Reading a nanobody's interface with BolA, swap by swap

The target is the cell division protein BolA from Oceanospirillales: MSSADIQALLEKEFPGSEITIEEGYHNEIEVVSEAFEGKSAVKRQQMVYKPLTELITGGTVHAVKISALTPAEKN

The starting binder is a nanobody, numbered sequentially along its chain: EVQLVESGGGLVQPGGSLTLSCAASGFTSSIDWMAWYRQAPGKKRELVAGISSGGSTKYMDSVKGRFTISRDNAKNSVYLQMNSLRAEDTAVYYCAAIIFRRGPHLELELYWGQGTLVTVSS

Everything said here about structures and binding comes from computational prediction, not measurement.

The binder's L110, in its CDR3 loop, rests against the target's H62, and their backbones share a hydrogen bond. How is predicted binding affected by swapping L to K at position 110? Very negatively. No reliable binding pose emerges, perhaps because a charge is hard to accommodate here. The starting sequence remains the reference, the best design so far and the base for each new swap.

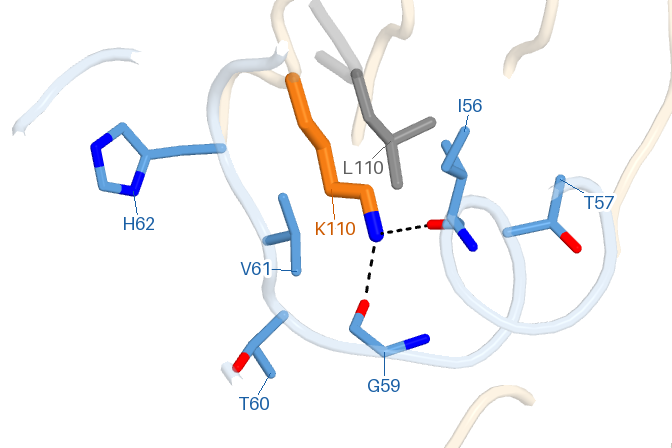
L to K at position 110, with the old side chain gray, the new one orange and target residues, including I56 and H62, blue. Dashes in these pictures mark polar contacts in a single prediction; some don't hold up in repeat predictions, and the text doesn't count them.

The binder's L106 touches the target's Q45 and I66, pairing backbones with the latter. In what direction, if any, would L to I at position 106 move binding? Sharply downward, the prediction says, with no convincing pose. Isoleucine is just as greasy but branches closer to the backbone, so shape is the likely problem.

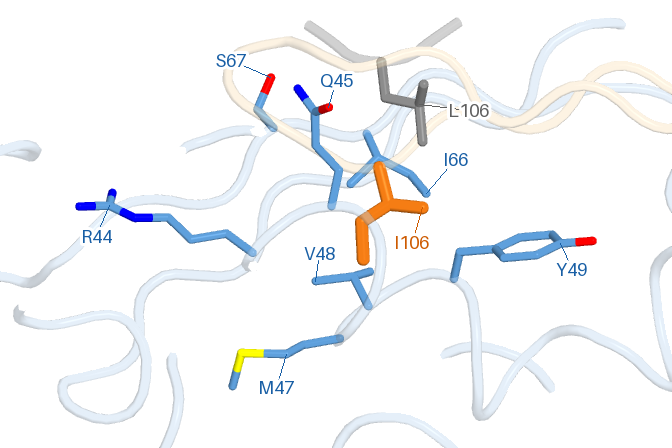
L to I at position 106, near the target's Q45, Y49 and I66.

The binder's L108 contacts the target's Y49, I56 and V64, pairing backbones with V64, while L110 meets the target's H62. Does L to D at position 108, with L to K at position 110, favor or disfavor binding? It strongly disfavors predicted binding. The nanobody cannot be placed reliably, but K110 does that alone, so the aspartate's effect is unknown.

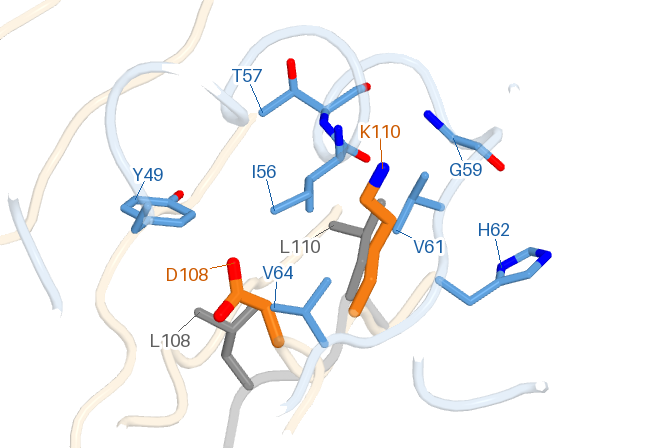
L to D at position 108 and L to K at position 110, near the target's Y49, H62 and V64.

The binder's F100 has no consistent contact with BolA. Should F to M at position 100 be considered a gain-of-binding swap? Yes, it is predicted to gain binding, and this design becomes the reference. M100 settles against the target's Y49, plausibly because a flexible chain reaches where a rigid ring cannot.

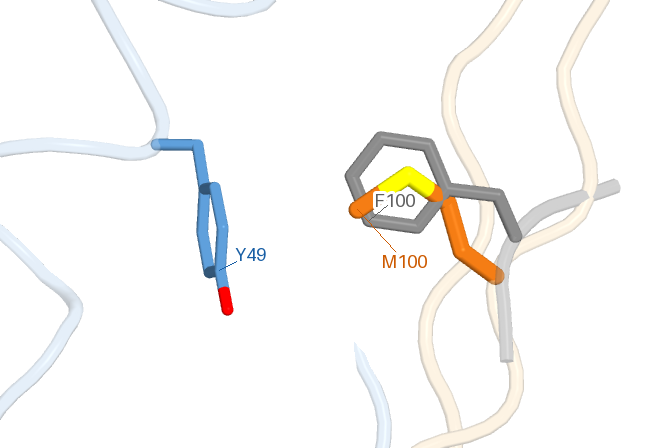
F to M at position 100, beside the target's Y49.

Back at the binder leucine that pairs with the target's H62, how does L to F at position 110 alter recognition? Predicted recognition worsens. The nanobody adopts a different pose, with F110 against the target's L52, I56 and V64 and its backbone bonded to V64. The ring may not fit the original arrangement.

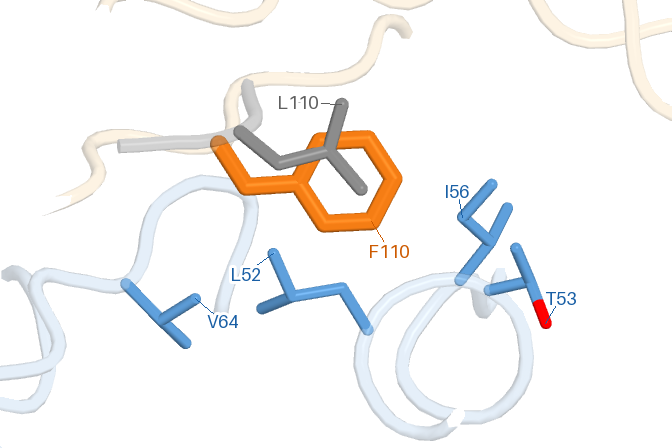
L to F at position 110, with the target's L52, I56 and V64.

The binder's I98 and M100 lean on the target's I56 and Y49, respectively. How is binding affected by I to W at position 98 plus M to W at position 100? Very negatively, in the prediction. No dependable pose remains. Two tryptophans may overcrowd the interface, though neither can be blamed individually.

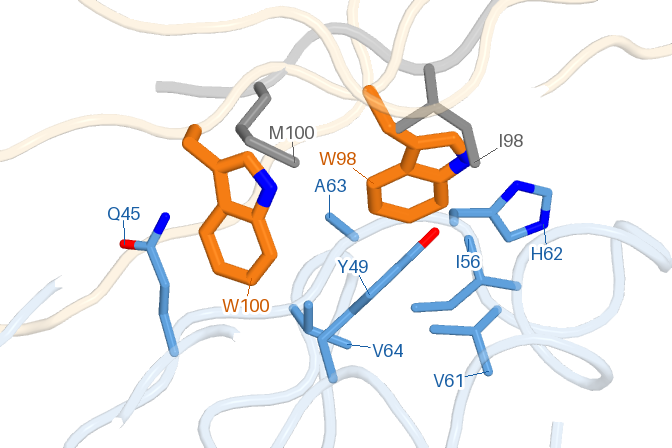
I to W at position 98 and M to W at position 100, near the target's Y49 and I56.

The backbone of the binder's G103 hydrogen-bonds to the target's Q45. Which way, if any, would G to Q at position 103 move predicted binding? Steeply downward. Q103 makes no lasting contact, suggesting that glycine's flexibility lets the loop turn toward the target.

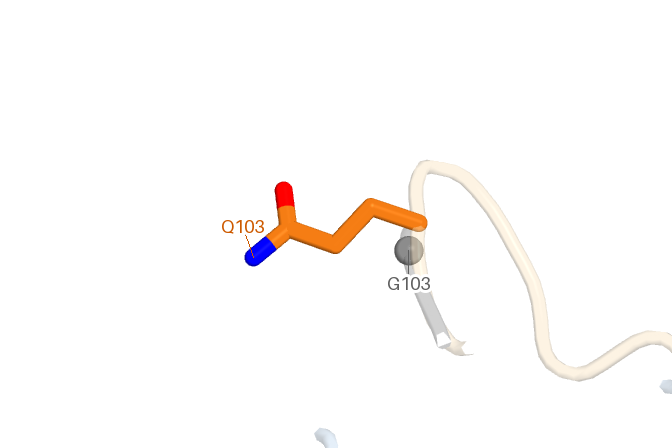
G to Q at position 103, with no target residue near enough to draw.

The binder's I98 sits against the target's I56, and its L110 against the target's H62. Does I to Q at position 98, with L to H at position 110, favor or disfavor binding? It heavily disfavors modelled binding, leaving no trustworthy pose. Both swaps make greasy positions more polar, and either could be responsible.

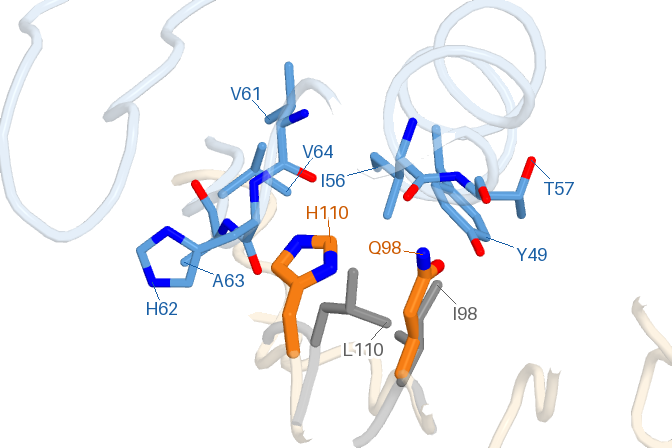
I to Q at position 98 and L to H at position 110, near the target's I56 and H62.

The binder's E109 hydrogen-bonds to the target's Y25 and lies against Y25 and A63. Is E to R at position 109 a gain-of-binding swap? No, predicted binding is about the same, and the reference stands. Arginine keeps those contacts, while the binder's L108 picks up the target's I56. The sign of the charge seems unimportant here.

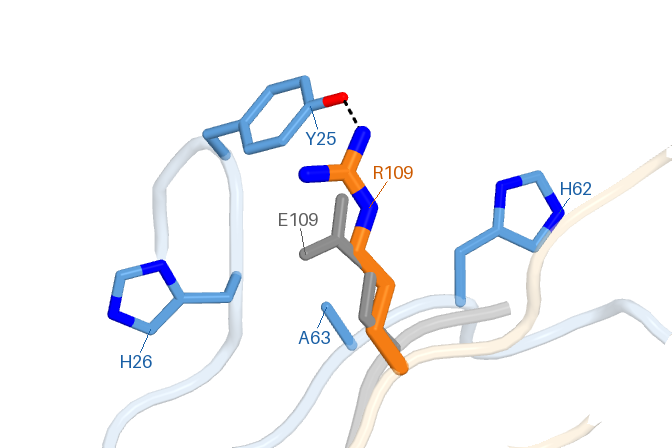
E to R at position 109, with the target's Y25 and A63.

In the reference, L108 touches the target's Y49 and V64. How does L to F at position 108 change recognition? It worsens in the model. F108 keeps those partners and adds the target's I66, but the binder's L106 loses its packing there and G103 loses its bond to the target's Q45. The ring probably crowds the loop.

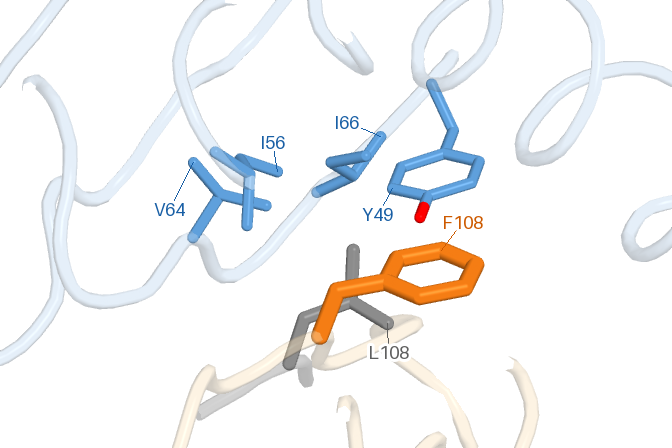
L to F at position 108, among the target's Y49, V64 and I66.

The binder's P104 only grazes the target's Q45 and I66. How is predicted binding affected by P to K at position 104? It isn't, really, so proline stays. The backbone of K104 bonds to the target's Q45, apparently for little net benefit.

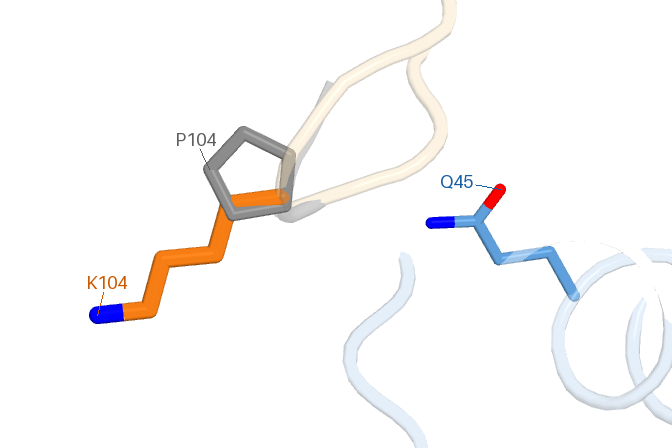
P to K at position 104, beside the target's Q45.

The binder's D32, in CDR1, hydrogen-bonds to the target's Y49, while L106 nestles against the target's Q45 and I66. Where would D to R at position 32 plus L to F at position 106 move binding? Far downward, by prediction, with no reliable pose. A lost hydrogen bond or an oversized ring could each explain it.

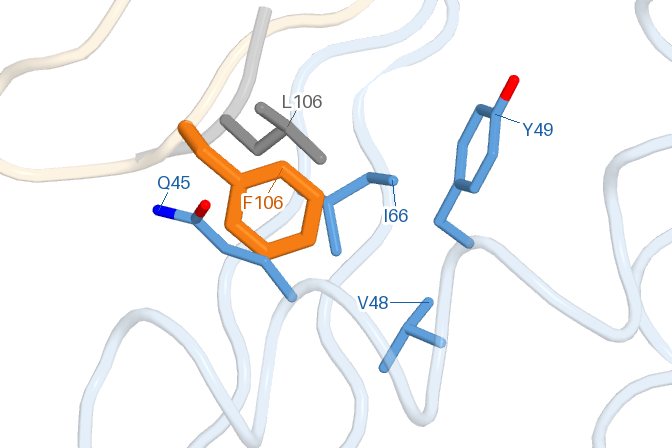
L to F at position 106, near the target's Q45, Y49 and I66.

The binder's H105 touches the target's K65 and bonds to its S67, while E109 bonds to the target's Y25. Does H to E at position 105, with E to H at position 109, favor or disfavor predicted binding? It does neither, and the reference holds. E105 only skims the target, H109 keeps the packing without the bond, and R102 gains contact with the target's V42. Those two hydrogen bonds look dispensable, unless the new contact compensates.

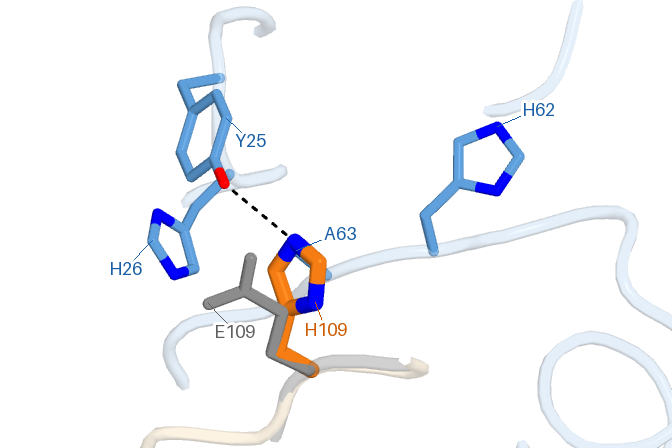
E to H at position 109, with the target's Y25 and A63.

Take that same binder histidine, beside the target's K65 and S67. Does H to I at position 105 count as a gain-of-binding swap? Yes, computed binding improves, making this the reference. I105 gives up the hydrogen bond and lies along the target's K65 and I66. Isoleucine favors an extended backbone, which may suit pairing with this strand.

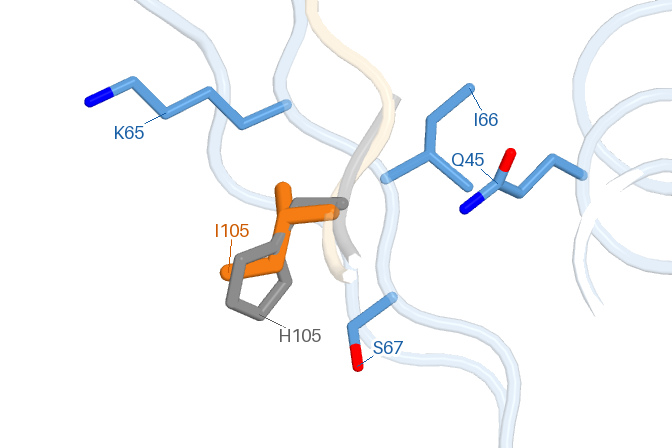
H to I at position 105, along the target's K65, I66 and S67.

The binder's W33 covers the target's T57, and E109 engages the target's Y25 and A63. How does W to R at position 33, with E to R at position 109, alter recognition? Predicted recognition worsens greatly. R109 preserves its contacts, but R33 merely brushes the target's Y49, T53 and T57. Since R109 alone is neutral in an earlier design, losing tryptophan's broad face is the likelier cause.

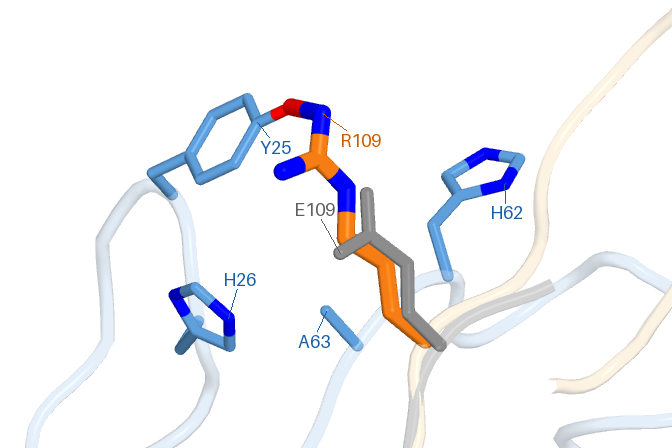
E to R at position 109, near the target's Y25, H26 and A63.

The binder's R102 hardly reaches the target's V42 and Q45, whereas E109 holds the target's Y25 and A63. How is binding affected by R to L at position 102 plus E to V at position 109? Very negatively, as modelled. L102 stays marginal, and V109 loses the target's Y25, although L110 gains packing against the target's H62. Valine may be too short, but neither swap is tested alone.

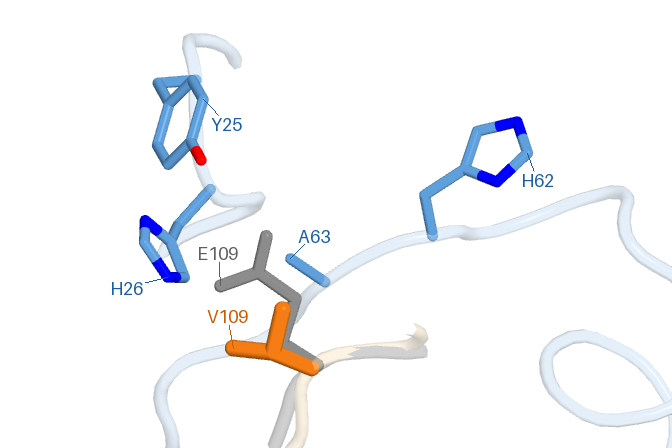
E to V at position 109, with the target's Y25, H26, H62 and A63.

The reference still has R102 skimming the target's V42 and Q45, and L108 against the target's Y49 and V64. In what direction would R to Y at position 102 plus L to A at position 108 move predicted binding? Sharply upward, and this design becomes the reference. Y102 lies on the target's helix at V42 and Q46, hydrogen-bonding to Q46. A108 keeps its contact with the target's Y49 and its backbone bond to V64. The binder's I105, L106 and E109 also gain the target's S67, Y49 and H26, respectively. Tyrosine may anchor the loop while alanine lets it settle, but their contributions cannot be separated.

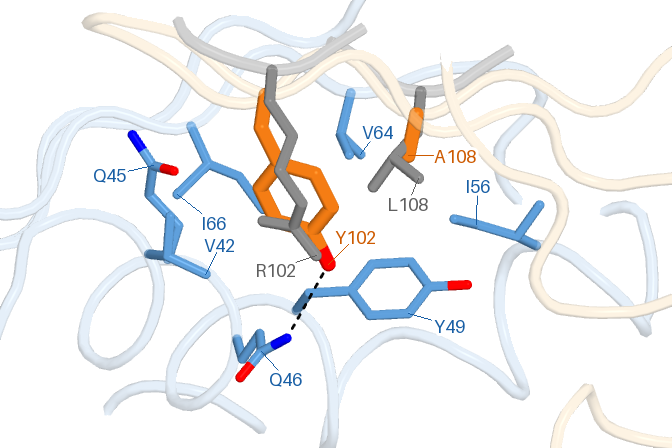
R to Y at position 102 and L to A at position 108, with the target's V42, Q46, Y49 and V64.

The binder's I105 now spans the target's K65, I66 and S67. How does I to H at position 105 alter recognition? Predicted recognition is essentially unchanged, so isoleucine stays. H105 touches only the target's K65. The contacts don't explain why isoleucine's earlier advantage fades, though a better-anchored loop may need it less.

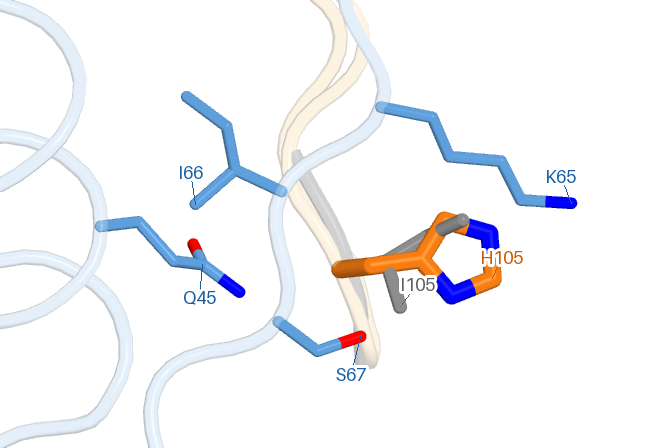
I to H at position 105, beside the target's K65, I66 and S67.

The best design overall carries M100, Y102, I105 and A108, and is predicted to bind far better than the start, with a confidently modelled interface: EVQLVESGGGLVQPGGSLTLSCAASGFTSSIDWMAWYRQAPGKKRELVAGISSGGSTKYMDSVKGRFTISRDNAKNSVYLQMNSLRAEDTAVYYCAAIIMRYGPILEAELYWGQGTLVTVSS

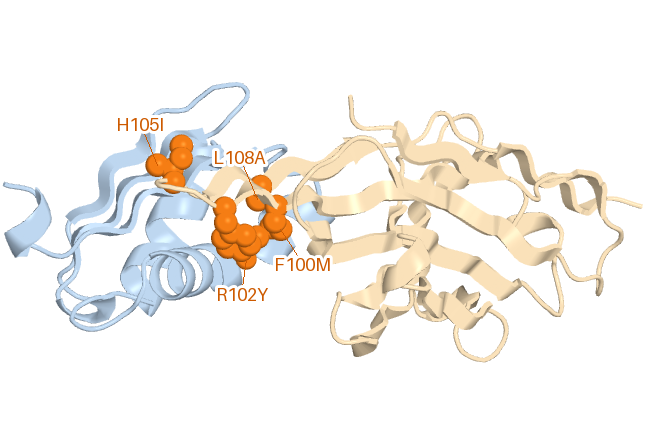
The final complex, with BolA pale blue, the nanobody pale orange and side chains that differ from the start as orange spheres.

The predictions favor a CDR3 whose backbone at positions 106, 108 and 110 pairs with BolA's I66, V64 and H62. They prefer leucine at binder positions 106 and 110, glycine at 103, and a small alanine at 108 combined with tyrosine at 102. The target's helical Y49, I56 and T57 suit the binder's hydrophobic M100, I98 and W33, with D32 and the framework's Y37 adding hydrogen bonds.

Binder positions 104, 105 and 109 are more forgiving, although isoleucine can help at 105, and 109 seems to need enough reach to meet the target's Y25. The predictions argue against lysine or phenylalanine at 110, isoleucine at 106, a bulky ring at 108, replacing the glycine at 103 and, probably, giving up the tryptophan at 33.